# Editing a nanobody against a GST-like protein

The target is a GST-like protein from Alphaproteobacteria, and the sequence shown may be a single domain of it.

Target sequence: MIELYTWKTANCQKVNIALCEIGLPFRVHPIDLTRGEQKSADHLARNPNGKVPVVTDTETGITLFESGAILLYLANKARCLMPEGDAQKWRAIQWIFWQMAGLGPNAAQVIHFSNAPDGGEEALTRFRGELERLFGVLERELTGKSYLVEDYSMADISIWPWVSRFRRVGLELYDYPEIKRWYLAIADRPGVVDGVRLLQPEAEIAKP

Starting nanobody (VHH): EVQLVESGGGLVQAGGSLRLSCVASGITLSTALMAWYRQPPGNERDWVATINRRRTYYADSVKGRFTVSRDNAKNTLYLQMNSLEPEDTATYYCWDQVRLIWGQGTLVTVSS

The site centers on target residues L19 to V28, which run from the end of a helix through a loop into a strand. Nearby lie M1, a patch around A78 and C80, and a late segment that includes R189, P190, D194 and R197. Residues are numbered sequentially along each chain, without an antibody numbering scheme.

The effect of every edit is inferred from a modelled interface, so structures and outcomes alike are computed rather than measured. Each trial is compared with the parent sequence, meaning the best design up to that point.

## 1. L100F

Binder L100, in CDR3, rests against V28 on the target's strand. Can phenylalanine do the same job?

Predicted binding is greatly reduced, and the model finds no reliable placement for the nanobody. Both side chains are hydrophobic, so the rigid ring may be the wrong size or shape for this spot.

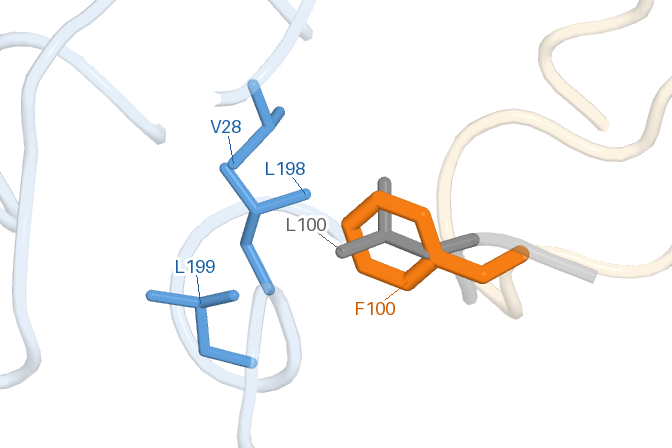
L100F near target V28, L198 and L199, with the old side chain in gray, the new one in orange and target residues in blue, as in all close-ups. Here and below, any dashes link polar atoms that lie close in one sampled model; the text follows the consensus of the predictions, so the two can differ.

## 2. Q97V

In CDR3, binder Q97 hydrogen-bonds to the backbone of target L24 and leans on F26. What happens with valine here?

The calculation strongly disfavors it, and the binding arrangement becomes uncertain. Valine is shorter and its side chain cannot hydrogen-bond, so it probably leaves the target's backbone without a useful partner.

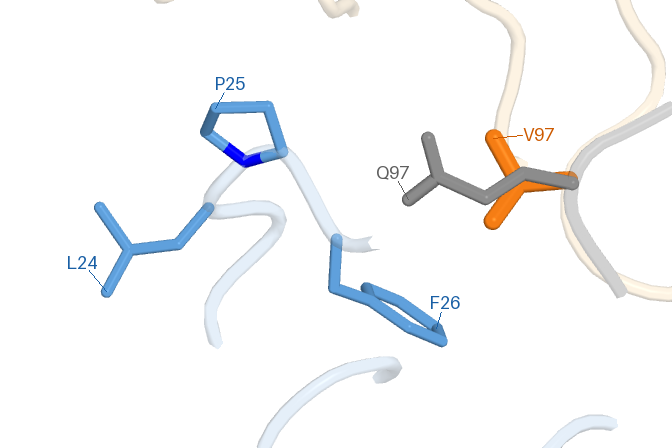
Q97V beside target L24, P25 and F26.

## 3. Y57F

Binder Y57, in CDR2, lies against target L24 and P25. Does it matter if the hydroxyl group is removed?

Predicted binding is essentially unchanged, and the parent sequence stays. F57 touches the same residues, which suggests that the hydroxyl adds little to this nonpolar contact.

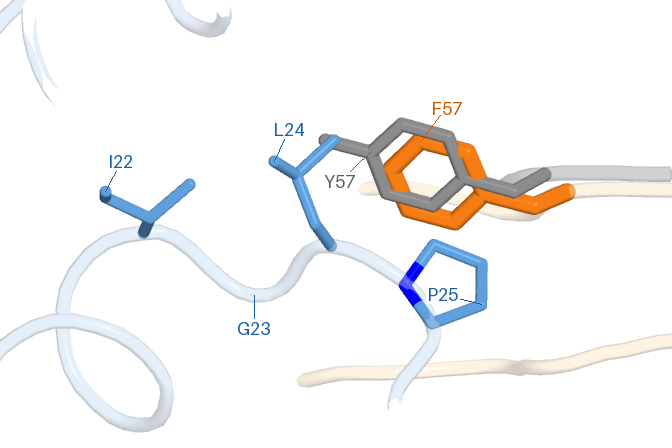
Y57F with the target stretch from I22 to P25.

## 4. Y57K

How does lysine fare in place of the binder's Y57, whose ring covers target L24 and P25?

It ranks far worse, with no dependable model of the complex. Leucine and proline side chains offer nothing to balance a positive charge, so lysine is probably a poor partner for them.

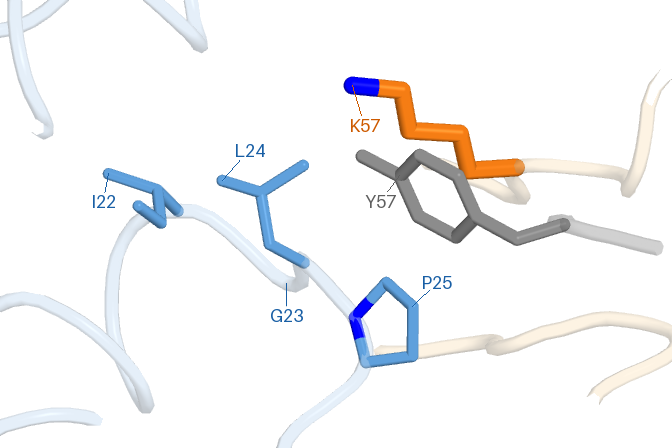
Y57K alongside target I22, G23, L24 and P25.

## 5. L100Y

Tyrosine brings both a ring and a polar tip. Can it replace binder L100 against target V28?

The predicted effect is strongly negative, and the nanobody's position is left unresolved. As phenylalanine fares similarly, the aromatic ring is a likelier cause than the hydroxyl.

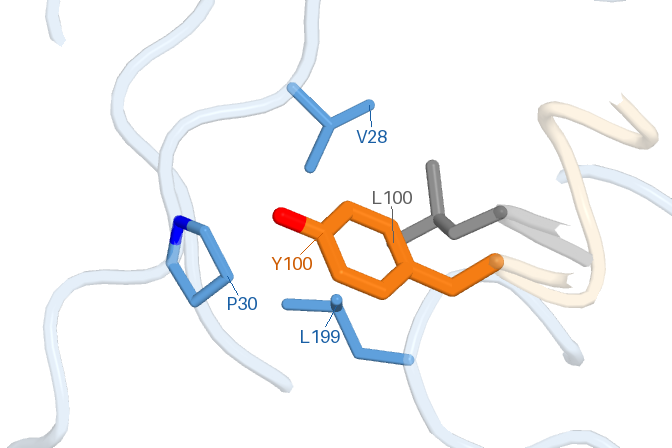
L100Y near target V28, P30 and L199.

## 6. V98L

Binder V98, in CDR3, sits against D194 on a target helix. What does the extra carbon of leucine do?

Predicted binding is reduced, and no convincing arrangement emerges. The longer side chain may crowd the helix, although there are no trustworthy contacts to confirm this.

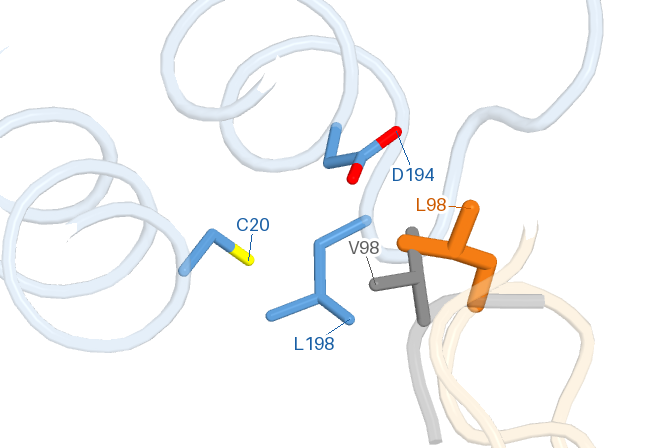
V98L with target C20, D194 and L198.

## 7. V98W

Tryptophan offers a much broader surface than valine. How does it do where binder V98 meets target D194?

The edit is predicted to be very damaging, and the model cannot place the binder with confidence. The penalty exceeds that of leucine, consistent with limited room at this position.

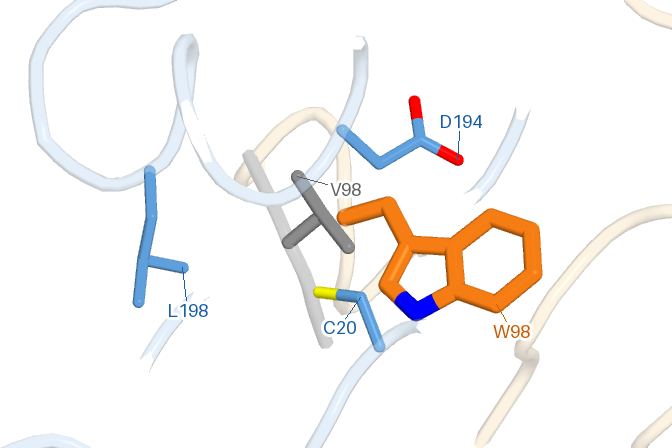
V98W near target C20, D194 and L198.

## 8. Y57I

What if binder Y57 trades its ring, which touches target L24 and P25, for the branched side chain of isoleucine?

Predicted binding is improved, and Y57I enters the parent sequence. I57 keeps contact with L24 but leaves P25. Binder R54 gains a hydrogen bond to the backbone of target E21 and touches I22 and C80. Meanwhile, binder N52 loses its bonds to the I22 and G23 backbone, and Q97 its bond to L24.

A compact hydrophobic residue may let CDR2 settle differently while keeping the nonpolar character that lysine disrupts.

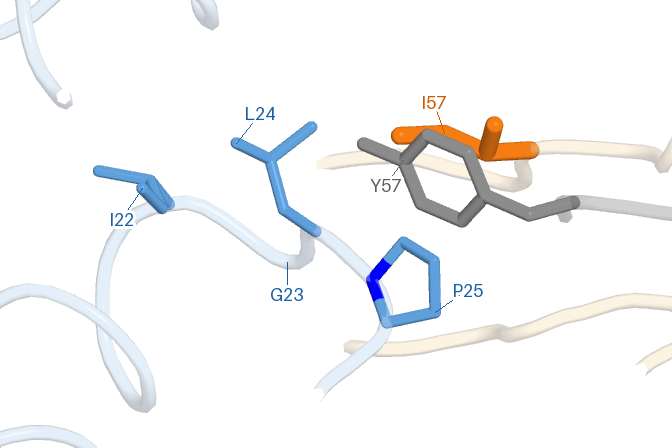
Y57I next to target I22, G23, L24 and P25.

## 9. A32R

Binder A32, in CDR1, has no consistent contact with the target. What comes of putting a long, positively charged arginine there?

The variant ranks far worse and has no reliable docking position. The contacts do not explain why, though arginine might disturb the loop or need more space than is available.

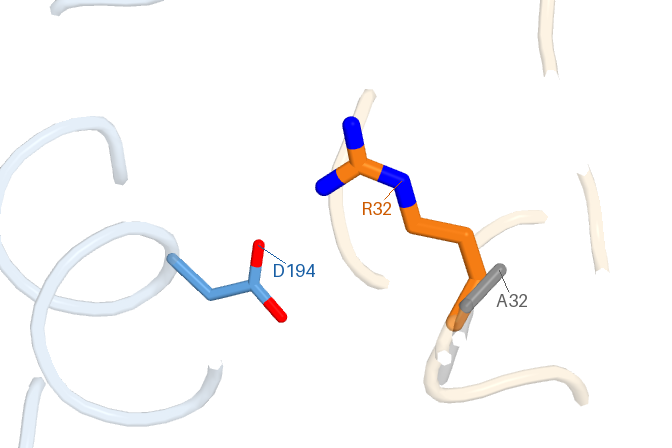
A32R laid onto the earlier design's pose, with target D194.

## 10. R53W

In CDR2, binder R53 forms a salt bridge with target D194, hydrogen-bonds to the C20 backbone and touches P190. How does tryptophan compare?

The calculation favors it, and R53W is carried forward with Y57I. W53 keeps the P190 contact but gives up the salt bridge and the hydrogen bond. Binder I57 now touches target G23, while R54 leaves I22 and C80, and R55 loses a bond to the A78 backbone.

Aromatic rings pack well against proline, and this may outweigh polar interactions that have to compete with water.

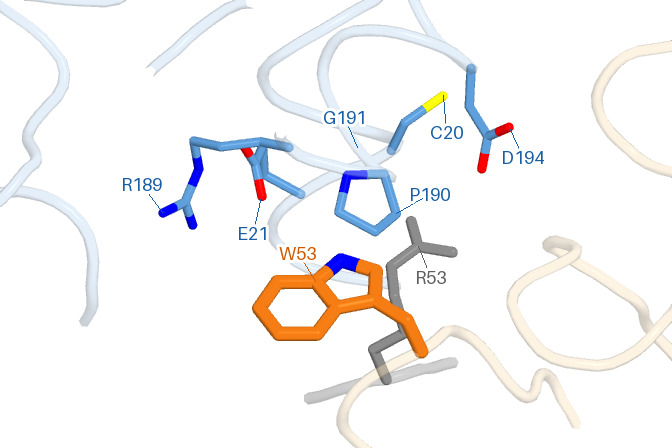
R53W among target C20, E21, R189, P190, G191 and D194.

## 11. Q97V

In the current parent sequence, binder Q97 touches target F26 and hydrogen-bonds to its backbone. How does valine fare in this setting?

Predicted binding is again sharply reduced. V97 still touches F26 but cannot make the hydrogen bond, and binder N52 loses its bond to the backbone of target C20. Nonpolar contact alone seems insufficient here, in either background.

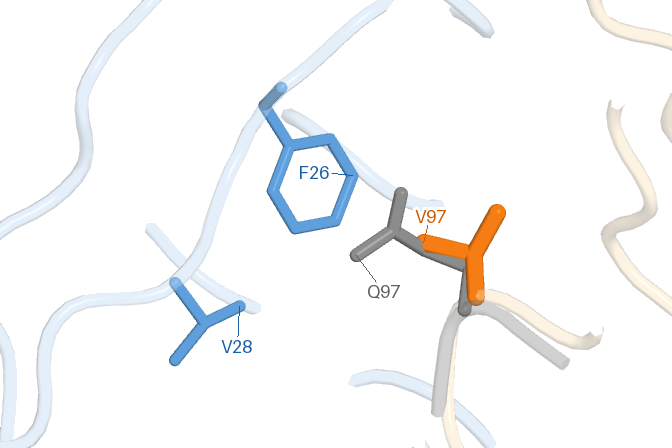
Q97V with target F26 and V28.

## 12. V98K

Binder V98 now rests against both D194 and R197 of the target. What is the effect of lysine beside these opposite charges?

It is strongly disfavored by the calculation, leaving the pose in doubt. Repulsion from R197 could contribute, but size is the simpler inference, since the uncharged leucine and tryptophan also rank below valine.

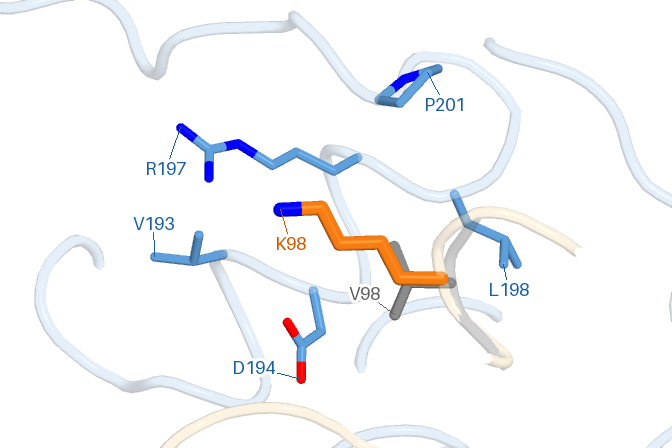
V98K laid onto the earlier design's pose, with target V193, D194, R197, L198 and P201.

## 13. L100I

Isoleucine has the same atoms as leucine but branches closer to the backbone. Can it stand in for binder L100 at target V28?

The predicted effect is strongly negative. I100 still reaches V28, while binder T31 loses touch with target P190, a modest change that hardly explains so large a drop. Taken with the aromatic variants, the result suggests that leucine's particular shape matters.

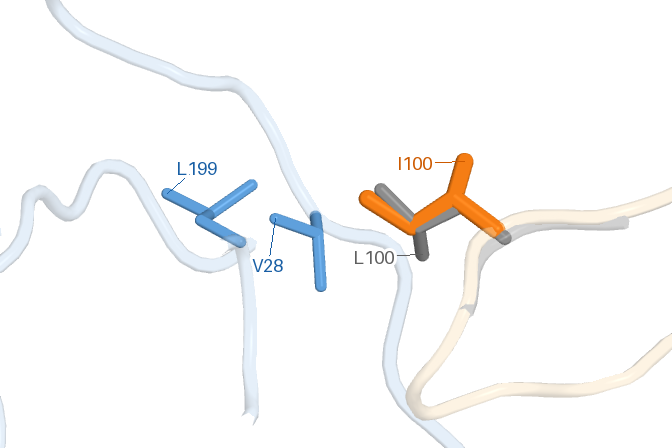
L100I near target V28 and L199.

## 14. R55W

Binder R55, in CDR2, hydrogen-bonds to the backbone of target I22. What does tryptophan do at this position?

It is predicted to be highly damaging, and no firm placement is found. A rigid ring probably cannot reproduce arginine's flexible reach to the backbone. The same substitution can thus have opposite effects at neighboring positions such as 53 and 55.

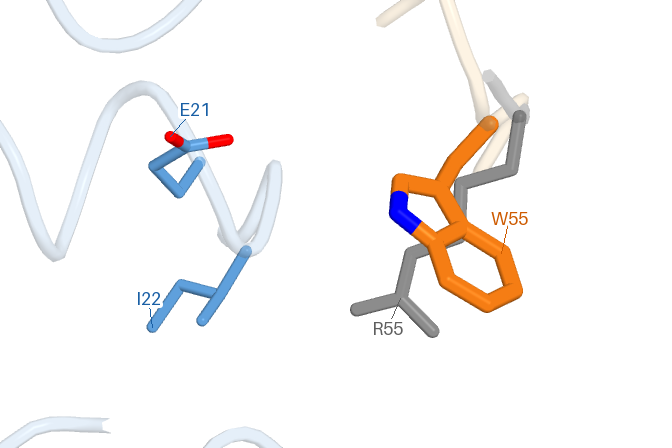
R55W laid onto the earlier design's pose, with target E21 and I22.

## 15. T31I

Binder T31, in CDR1, touches target P190. Does the more hydrophobic isoleucine make a difference?

The edit is predicted to be tolerated, with no clear gain, and is not kept. I31 also touches P190, so this contact seems to accept either branched side chain, with or without a hydroxyl.

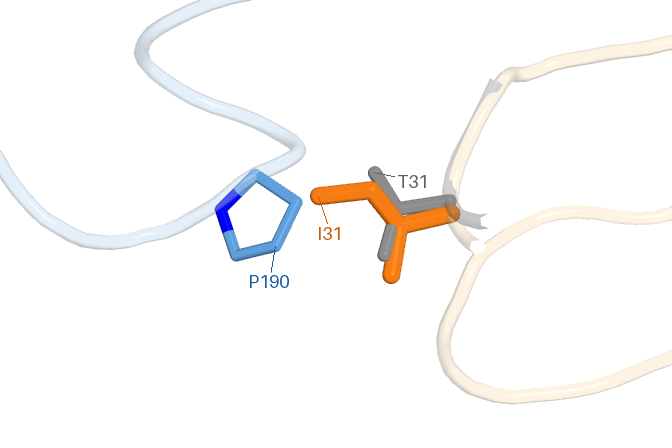
T31I beside target P190.

## 16. W53Q

Binder W53 lies against target P190. How does the smaller, polar glutamine perform there?

It ranks worse. Q53 still touches P190, so simply reaching the proline does not account for tryptophan's advantage. With both arginine and glutamine ranking lower, a broad aromatic face is the likely benefit.

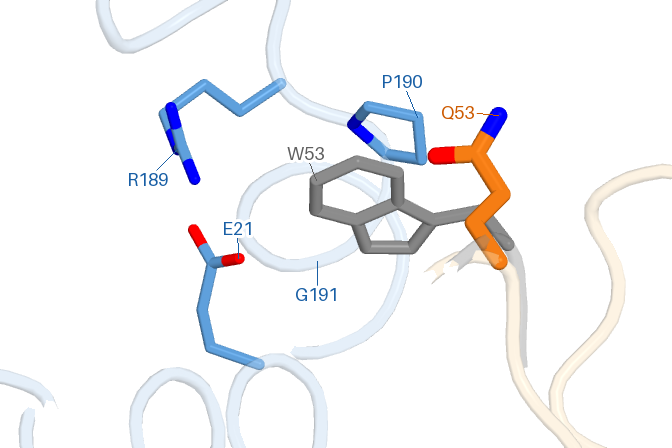
W53Q with target E21, R189, P190 and G191.

## 17. N52V

In CDR2, binder N52 hydrogen-bonds to the backbone of target C20. What follows from a change to valine, which is similar in size but nonpolar?

Predicted binding is greatly reduced, and the model settles on no credible arrangement. As at position 97, removing an amide probably deprives the target's backbone of a partner. The shape of CDR2 might also suffer.

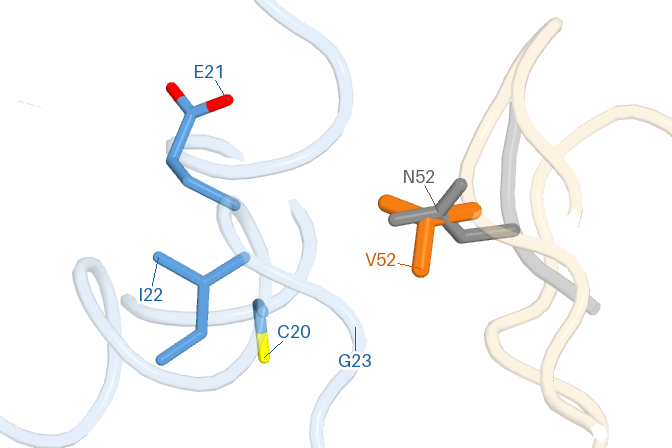
N52V near target C20, E21, I22 and G23.

## 18. L33F

Binder L33, in CDR1, touches target C20. How does a phenylalanine ring fit here?

The edit is predicted to be highly advantageous and joins the parent sequence. F33 keeps the C20 contact and extends to G23 and F26. Binder T50 gains a hydrogen bond to the G23 backbone and contact with P25, and I57 gains contact with L24. Binder R99 also no longer sits close to the similarly charged target R197.

The ring probably fills space that leucine leaves open, helping the neighboring residues seat against the target's loop.

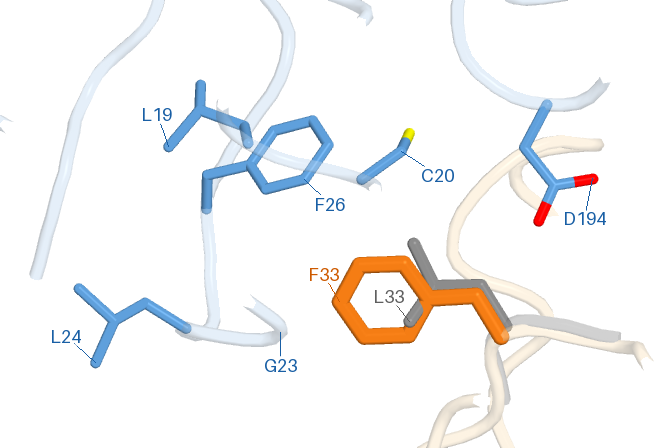
L33F among target L19, C20, G23, L24, F26 and D194.

## The resulting design

The best design carries L33F + R53W + Y57I. It ranks far better than the starting nanobody in predicted binding, and its interface is modelled with confidence.

Final sequence: EVQLVESGGGLVQAGGSLRLSCVASGITLSTAFMAWYRQPPGNERDWVATINWRRTIYADSVKGRFTVSRDNAKNTLYLQMNSLEPEDTATYYCWDQVRLIWGQGTLVTVSS

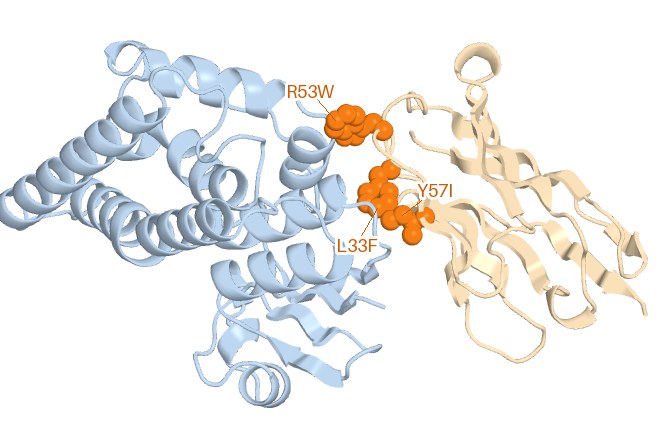
The whole final complex, with the target in pale blue, the binder in pale orange and the side chains that differ from the start as orange spheres.

## What this target wants from a binder

The predictions favor well-fitted hydrophobic side chains combined with hydrogen bonds to the target's backbone. An aromatic ring suits binder position 33, against target C20, G23 and F26, and position 53, against R189 and P190. Position 57 does best with isoleucine, over G23 and L24, and accepts tyrosine or phenylalanine far better than lysine.

The calculation also favors keeping the binder's backbone partners: N52 for target C20 and E21, R55 for I22, and Q97 for F26. Binder T50 and R54 add bonds to the G23 and E21 backbone, and framework W47 touches P25, though none of these three is tested by an edit.

In CDR3, the preference is for a small valine at 98, against target D194 and R197, and for leucine at 100, against V28. Position 31 accepts threonine or isoleucine. The predictions argue against larger residues at 98, rings or isoleucine at 100, arginine at 32, and hydrophobic replacements at 52, 55 or 97.